Sequence edits in a minibinder designed against alpha-L-rhamnosidase

The target was an alpha-L-rhamnosidase from Gammaproteobacteria.

Target sequence: MRDSDDWWVFIDWQAELNKQASAQGVLIYCLQRALWLAQRFEPQRVPDYTATLWQLKEAALHHLWDNDRQVFISGAVRQVSWASQIWLVLAEVGTAGQRQALMRRLQQQPPAIAMNTPYLRHHHIVALLQSGLREEAVAEIKAYWGRWSPTAPTPSGKFSTPNILTFPVWQ

Starting binder sequence: QSLRSIFSKNSRKYRAARLALSFLKDSISSPNVKDDIPELKELLLQEEDEDEAVVVAKEVARLLYFIVEFKDFKDS

A model of the two together, with the target as the first chain:
């Protein structure tokens, strides 16, 4: 098997991260993208994918949403992480209003388990945009990419290049 | 259909999209799909044209590999 480490890592490199909720979000998001393909190239799959997608979103909301804390939780330890919130928002779990409220609240009270990679920060920005939080997305871009200056000498900063302009190569 | 006609000009792209959809279905319902994902990755990595369908198929293939590697991620 030929692998690139960058090709096969797409949640986050965080040692304490519980991945149950974020992986569920990745699965649902993957099915959403597959539904997009099916709508264009294999319409006979659309009813099955649509039904499966609905069932997975309902199960994710029922099992992973903590209504008292108003966030998604992960695993038996009920961990709260940026990865879990970002991926379940990208998966469109919950209503648009619920997702927007969640993302806005997390800007003020960040999860204890932080983001550690440009890959996850890219998806954070996408989730903000998807939730209609354009000002917050711009602020995040400036905060992350503002450390990179075209006029200052930079060595070869591995993840300091703007994600918007140069999406990390996952090949 | 007209979309099918467009993609038959680029038959490798059409095959990649169908293969990605097939692997997704197999991943949801079958434990053996992990052995086939590297072949899908190789096929898609050879595709240099970045039309929207190829981009989405590559995204699906990459996410499938992640999903298969995490045993605890199986559907509830």
């Amino acid at each position: 098997m030929r692998d690139s480490d960058d090709w096969w890592v797409f949640i986050d490199w965080q040692a304490e991260l519980n991945k149950q909720a974020s992986a569920q979000g990745v699965l649902i998001y993957c099915l959403q993208r597959a539904l997009w393909l099916a709508q264009r190239f294999e319409p006979q799959r659309v009813p099955d994918y649509t039904a499966t997608l609905w069932q997975l979103k309902e199960a994710a909301l029922h099992h992973l949403w903590d209504n008292d804390r108003q966030v998604f939780i992960s695993g038996a330890v009920r961990q709260v992480s940026w990865a879990s919130q970002i991926w379940l928002v990208l998966a469109e779990v919950g209503t648009a209003g619920q997702r927007q409220a969640l993302m806005r609240r997390l800007q003020q009270q960040p999860p204890a388990i932080a983001m550690n990679t440009p890959y996850l920060r890219h998806h954070h920005i996408v989730a903000l945009l998807q939730s209609g939080l354009r000002e917050e997305a711009v602020a995040e871009i400036k905060a992350y990419w503002g450390r990179w200056s075209p006029t200052a000498p930079t060595p070869s900063g591995k993840f300091s290049t703007p994600n918007i302009l140069t999406f990390p190569v996952w090949q | 259909q007209s979309l099918r006609s467009i993609f038959s000009k680029n038959s490798r792209k059409y095959r990649a999209a169908r293969l990605a959809l097939s692997f997704l279905k197999d991943s949801i319902s079958s434990p053996n799909v992990k052995d086939d994902i590297p072949e899908l990755k190789e096929l898609l990595l050879q595709e240099e044209d970045e039309d929207e369908a190829v981009v989405v198929a590559k995204e699906v293939a990459r996410l499938l590999y992640f999903i298969v590697e995490f045993k605890d991620f199986k559907d509830s």

All structures and outcomes described here were predicted computationally, and none was measured in an experiment.

(1) When Phe7Asp in helix 1 and Glu59Tyr in helix 3 were introduced into the starting binder, predicted binding declined. Neither design could be placed reliably on the target, so no contact explained the difference. The starting design remained the current lead.

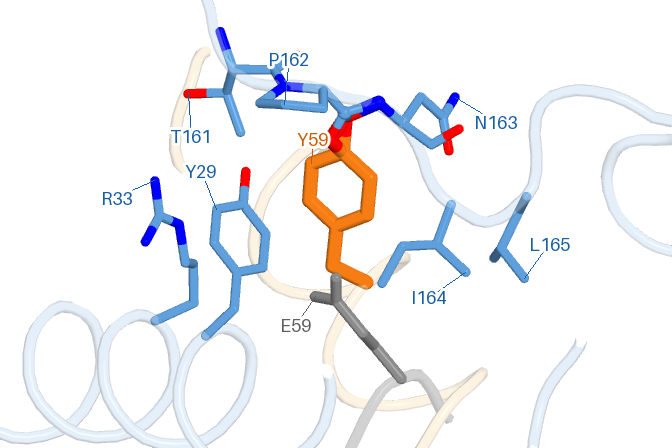
Binder edit Glu59Tyr, with the old side chain in gray, the new one in orange and target residues, including Tyr29 and Arg33, in blue. Dashes in these pictures mark polar contacts in a single prediction; some don't hold up in repeat predictions, and the text doesn't count them.

(2) With Ala17Asp in helix 1 and Leu64Glu and Ile67Glu in helix 3, the computed interface was worse than that of the current lead. The binding mode remained uncertain, although exchanging three nonpolar side chains for acids may have removed surface useful for packing. The edits were dropped.

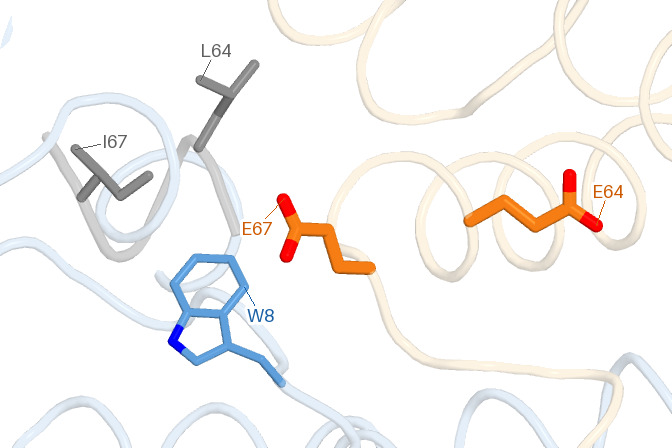
Binder edits Ile67Glu and Leu64Glu with target Trp8, the old binder superimposed on the new pose.

(3) Modelled binding strength for the candidate carrying Phe66Met and Phe70Tyr, both in helix 3, was higher than for the current lead. A well-defined binding mode emerged. Binder Met66 lay against target Val9, Phe10, Ile11, Val26, Trp87 and Tyr119, while binder Tyr70 met target Lys19 and Ala23. Flexible methionine may have fitted this hydrophobic cluster better than a rigid ring, but neither edit was tested alone. Both were carried forward.

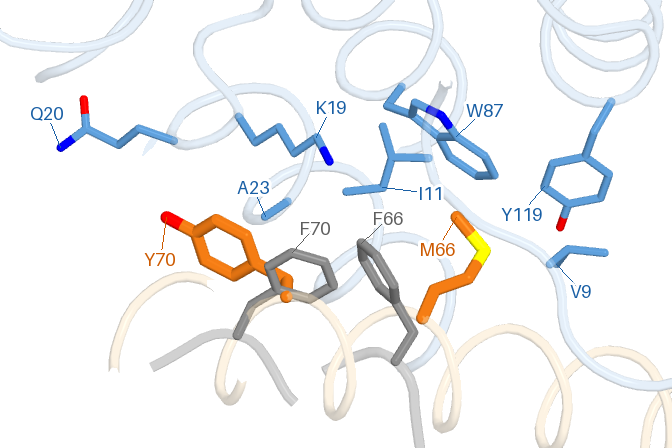
Binder edits Phe66Met and Phe70Tyr with target residues including Lys19, Ala23, Trp87 and Tyr119.

(4) This candidate combined Phe7Val and Leu24Phe in helix 1 with Lys58Met in helix 3; predicted binding was diminished. Binder positions 7 and 58 lost their respective contacts with target Phe41 and Trp170. The larger binder Phe24 kept target Leu31 and Ala34 and added Cys30 and Tyr49. However, the binder shifted, separating its Leu63 from target Val26 and its Met66 from target Ile11. The losses may have outweighed the added packing, and the edits were discarded.

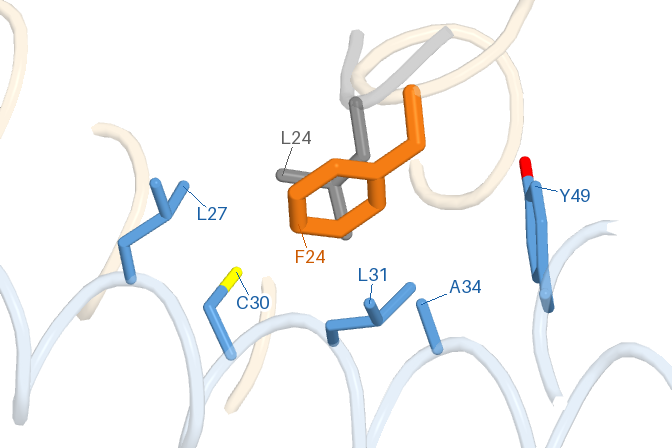
Binder edit Leu24Phe with target Leu27, Cys30, Leu31, Ala34 and Tyr49, the old binder superimposed on the new pose.

(5) Phe7Ile in helix 1 with Ile67Leu in helix 3 was of note because it greatly improved predicted binding. Binder position 67 kept target Val26 and Leu27 but exchanged Cys30 for Ala23. Binder Ile7 gave up target Phe41, which binder Lys13 took over as the pose moved. Binder Ile28 and Ala53 also gained target Trp7 and Trp36, respectively, while some other contacts lapsed. Leucine suits a helix better than beta-branched isoleucine and may have seated helix 3 more comfortably, though its contribution was not isolated. This candidate became the current lead.

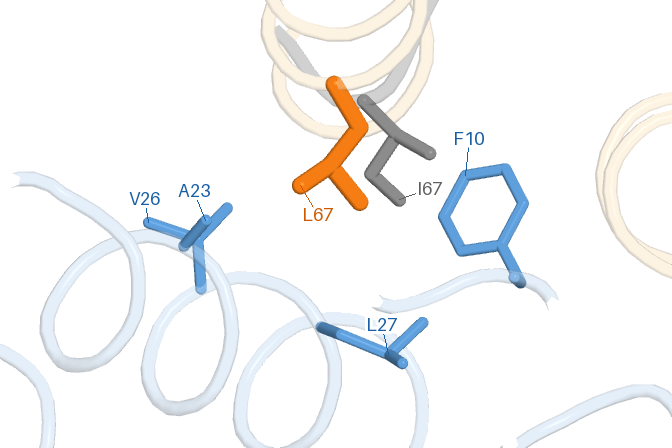
Binder edit Ile67Leu with target Phe10, Ala23, Val26 and Leu27, the old binder superimposed on the new pose.

(6) If Ala17Thr in helix 1 and Tyr65Gln in helix 3 were introduced, binding was expected to weaken. Binder Thr17 retained target Phe41 and added Leu37, whereas binder position 65 moved from target Ile164 to Trp8. In the altered pose, binder Ala53 lost target Trp36 and binder Val60 lost target Ala34, suggesting a looser fit along helix 3. The candidate was set aside.

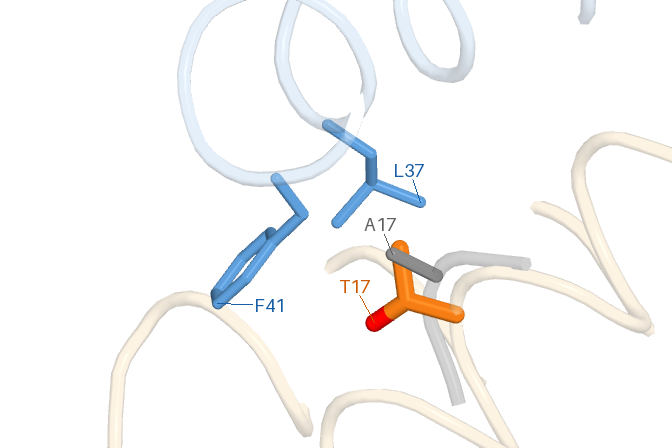
Binder edit Ala17Thr with target Leu37 and Phe41, the old binder superimposed on the new pose.

(7) When Glu59Gln, Tyr65His and Glu69Asp were introduced into helix 3, predicted binding declined sharply. Binder Glu59 had packed against target Tyr29 and Arg33, forming a hydrogen bond with the first and a salt bridge with the second. Neutral Gln59 only grazed them. Binder His65 lost the packing on target Ile164, binder position 69 stayed peripheral, and the pose moved. Loss of the charge pair was a plausible cause, although binder Tyr65 had now been replaced in two poorer candidates. None of the edits was kept.

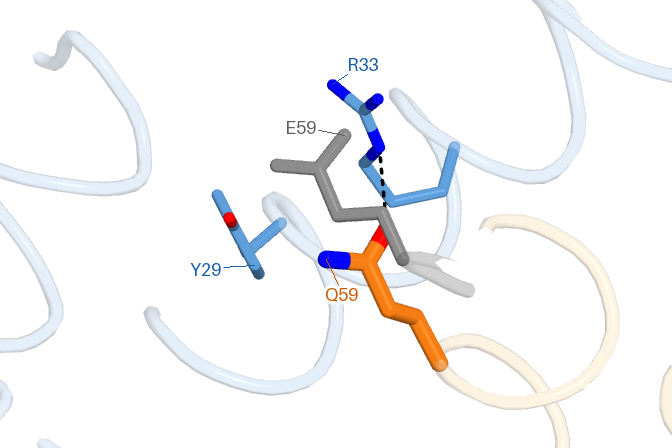
Binder edit Glu59Gln with target Tyr29 and Arg33.

(8) With Ile7Glu in helix 1 and Met66Ile and Lys74Val in helix 3, the computed interface was about as good as that of the current lead. Binder position 7 remained off the interface, and binder Val74 only brushed target Asp12, against which the lysine had rested. Binder Met66 had contacted target Val26, Trp87, Tyr119 and Phe167, of which isoleucine kept only Tyr119 in a shifted pose. The thinner contacts did not explain the unchanged outcome. The current lead was retained.

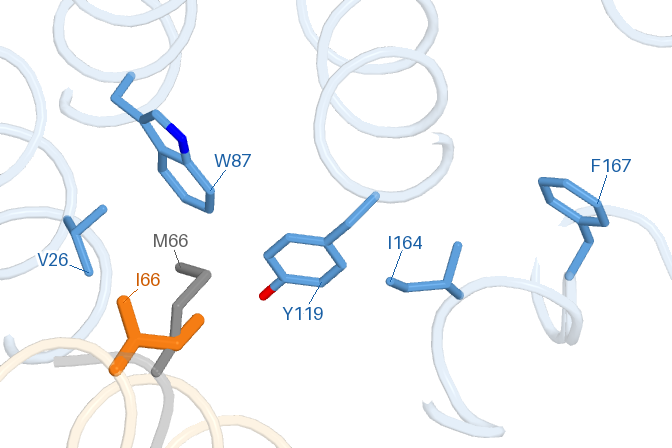
Binder edit Met66Ile with target Val26, Trp87, Tyr119, Ile164 and Phe167.

(9) Modelled binding strength for the candidate carrying Arg18Glu and Ser27Phe in helix 1 and Lys74Val in helix 3 exceeded that of the current lead. The edited sites offered little explanation: binder position 18 lost a salt bridge with target Glu42, binder Phe27 scarcely reached target Leu27, and binder position 74 left target Asp12. The benefit may have come from a change of pose that brought binder Met66 against target Val169 and Trp170. All three edits were carried forward.

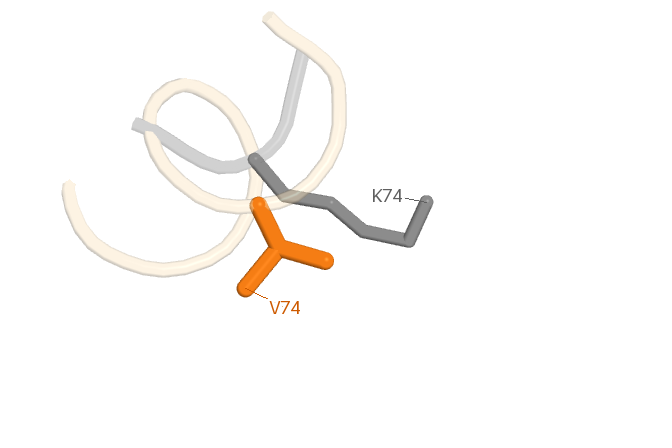
Binder edit Lys74Val, the old binder superimposed on the new pose, with no target residue near enough to draw.

(10) This candidate combined Leu45Tyr in helix 2 with Ala53Val and Arg62Phe in helix 3; predicted binding was essentially preserved. Binder position 45 stayed off the interface, and binder Val53 met target Trp36 and Phe41 as alanine had. Binder Phe62 gained packing on target Tyr119, perhaps offset by binder Ala57 leaving target Leu37 as the pose moved. The edits were not adopted.

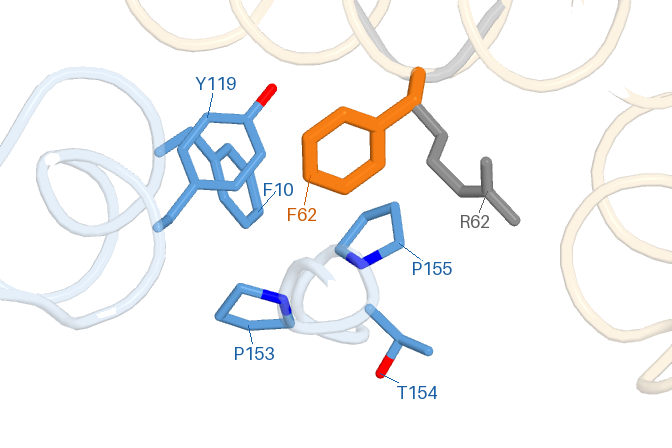
Binder edit Arg62Phe with target residues including Phe10 and Tyr119, the old binder superimposed on the new pose.

(11) Leu45Trp in helix 2 with Val56Asp and Val60Glu in helix 3 was of note because it greatly impaired predicted binding. Binder Leu45 had made no lasting contact, but binder Val56 had lain against target Arg33, Trp36 and Leu37, and binder Val60 against target Arg33 and Ala34. The candidate could no longer be placed reliably. Burying carboxylates on this largely nonpolar surface probably cost more than the nearby arginine could repay. The edits were dropped.

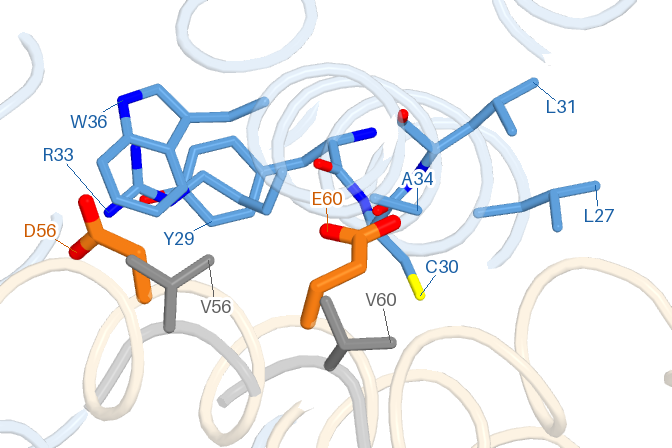
Binder edits Val60Glu and Val56Asp with target residues including Arg33, Ala34 and Trp36, the candidate superimposed on the earlier pose.

(12) If Leu21Tyr in helix 1 and Glu48Ser in a loop were introduced, binding was expected to weaken markedly. Binder Leu21 had nestled among target Ala34, Leu37, Ala38 and Glu42, whereas tyrosine lost target Ala34 and reached Arg45. Binder position 48 had no persistent contact in either design. The bulky ring may have caused the accompanying shift, in which binder Leu24, Ala53 and Ala57 lost target Tyr49, Trp36 and Leu37, respectively. Neither edit was kept.

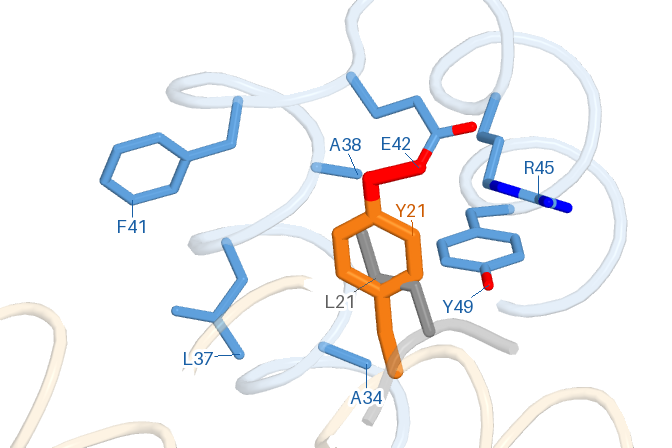
Binder edit Leu21Tyr with target residues including Ala34, Leu37, Ala38, Glu42 and Arg45.

(13) When Tyr14Lys and Ala17Thr in helix 1 and Arg62Ile in helix 3 were introduced, predicted binding improved. Binder Lys14 largely gave up the tyrosine's contact with target Phe41, while binder Thr17 maintained that of alanine. Binder position 62, previously free, lightly touched target Tyr119, and binder Leu21 gained target Arg45. These modest changes did not single out a cause, and Ala17Thr had also appeared in the poorer candidate 6. All three edits entered the current lead.

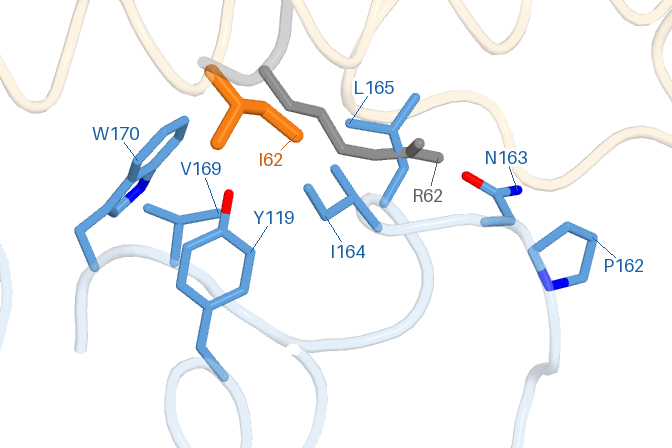
Binder edit Arg62Ile with target residues including Tyr119, Val169 and Trp170.

(14) With Lys13Arg in helix 1 and Phe73Ala in helix 3, the computed interface was far worse than that of the current lead. Binder Lys13 had rested on target Phe41, presumably through its methylene groups, and arginine did not hold that contact. Among other rearrangements, binder Leu21 lost target Leu37 and binder Val60 lost target Ala34. Binder position 73 had no stable contact before or after, but an indirect effect could not be excluded. The edits were discarded.

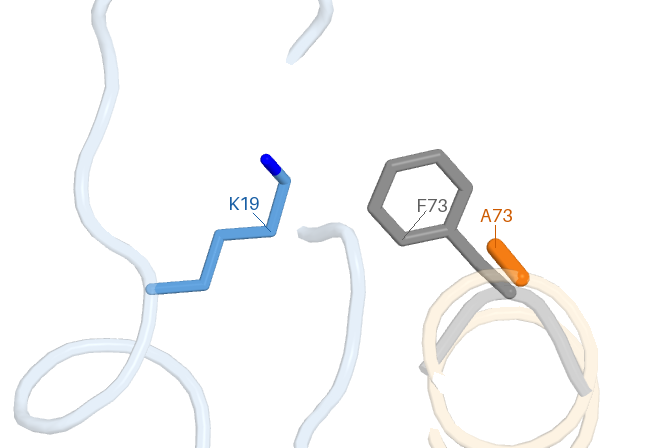
Binder edit Phe73Ala with target Lys19.

(15) Modelled binding strength for the candidate carrying Lys14Ser in helix 1 and Val60Leu and Leu67Phe in helix 3 was much lower than for the current lead. No dependable binding mode remained. Binder Lys14 had only skimmed target Phe41, whereas binder Val60 had fitted against target Arg33 and Ala34, and binder Leu67 against target Ala23, Val26 and Leu27. Larger side chains, though still hydrophobic, probably crowded these closely apposed helices. The current lead was retained.

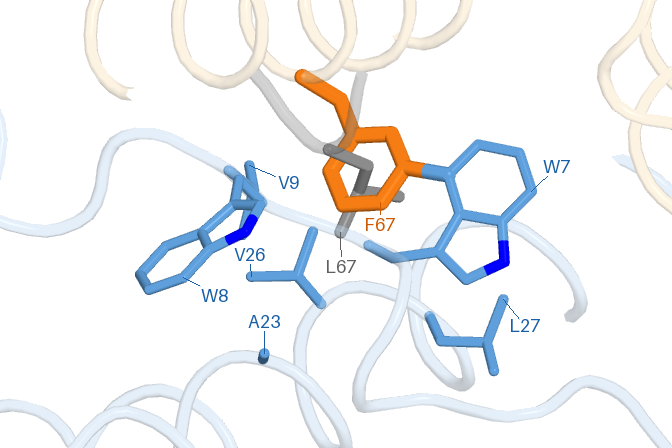
Binder edit Leu67Phe with target residues including Ala23, Val26 and Leu27.

(16) This candidate combined Ser29Asn in helix 1 with Glu42Ser in helix 2; predicted binding was strongly diminished. Neither binder position engaged the target steadily before or after, so direct contacts did not explain the result. Elsewhere, binder Ala53, Ala57 and Met66 lost target Trp36, Leu37 and Val169, respectively, possibly through an adjustment of the binder's own fold. The candidate was set aside.

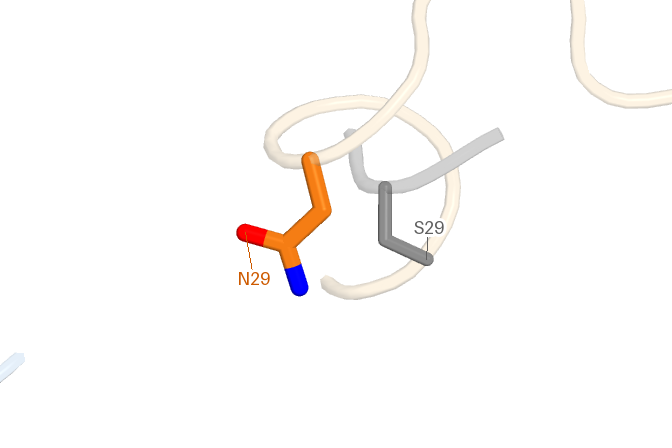
Binder edit Ser29Asn, with no target residue near enough to draw.

(17) Ile6Arg with Lys13Arg, both in helix 1, was of note because it greatly impaired predicted binding. Binder position 6 stayed off the interface, and binder Arg13 this time kept target Phe41. The pose nevertheless moved, parting binder Ala57 from target Leu37 and binder Met66 from target Val169. Lys13Arg thus featured in two large declines, although it was never tested alone and loss of its own contact could not explain both. Neither edit was kept.

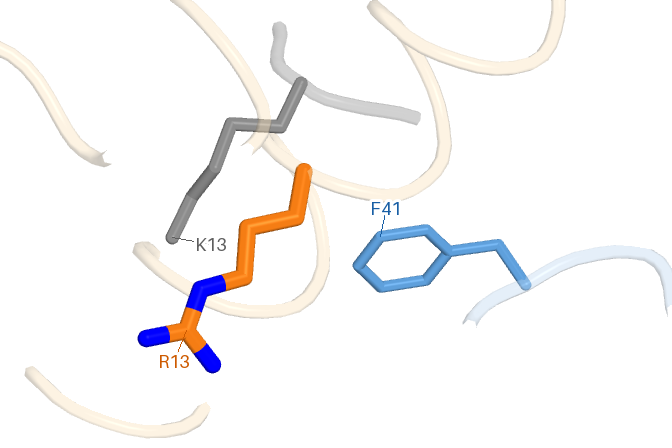
Binder edit Lys13Arg with target Phe41.

The best design overall was candidate 13, which had a confidently modelled interface and was predicted to bind far better than the starting design. It carried Phe7Ile, Tyr14Lys, Ala17Thr, Arg18Glu, Ser27Phe, Arg62Ile, Phe66Met, Ile67Leu, Phe70Tyr and Lys74Val.

Final binder sequence: QSLRSIISKNSRKKRATELALSFLKDFISSPNVKDDIPELKELLLQEEDEDEAVVVAKEVAILLYMLVEYKDFVDS

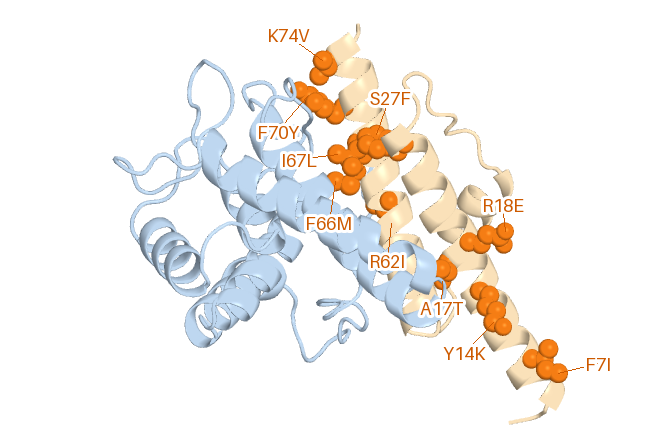
The final complex, with the target in pale blue, the binder in pale orange and side chains that differ from the start as orange spheres.

The predictions favored a closely fitted, mostly nonpolar face on binder helix 3. Compact side chains at binder positions 53, 56, 57 and 60 covered target Arg33, Ala34, Trp36, Leu37 and Phe41, and binder leucines 63, 64 and 67 covered the patch around target Val26 and Cys30. Binder Glu59 supplied an acidic partner for target Tyr29 and Arg33. Binder Met66, against target Tyr119 and Val169, and binder Tyr70, against target Phe10, Lys19 and Ala23, were favored as a pair, although one candidate tolerated isoleucine in place of the methionine. On helix 1, the favored binder placed Leu21 against target Ala34, Leu37 and Ala38, its Leu24 and Phe27 against target Tyr49 and Trp8, respectively, and its Lys13 and Thr17 against target Phe41.

The predictions disfavored candidates with acids at binder positions 56 and 60, extra bulk at 21 or at 60 and 67, loss of the charge at 59 or the tyrosine at 65, or arginine at 13. Because the edits always came in groups, each of these preferences remained an inference.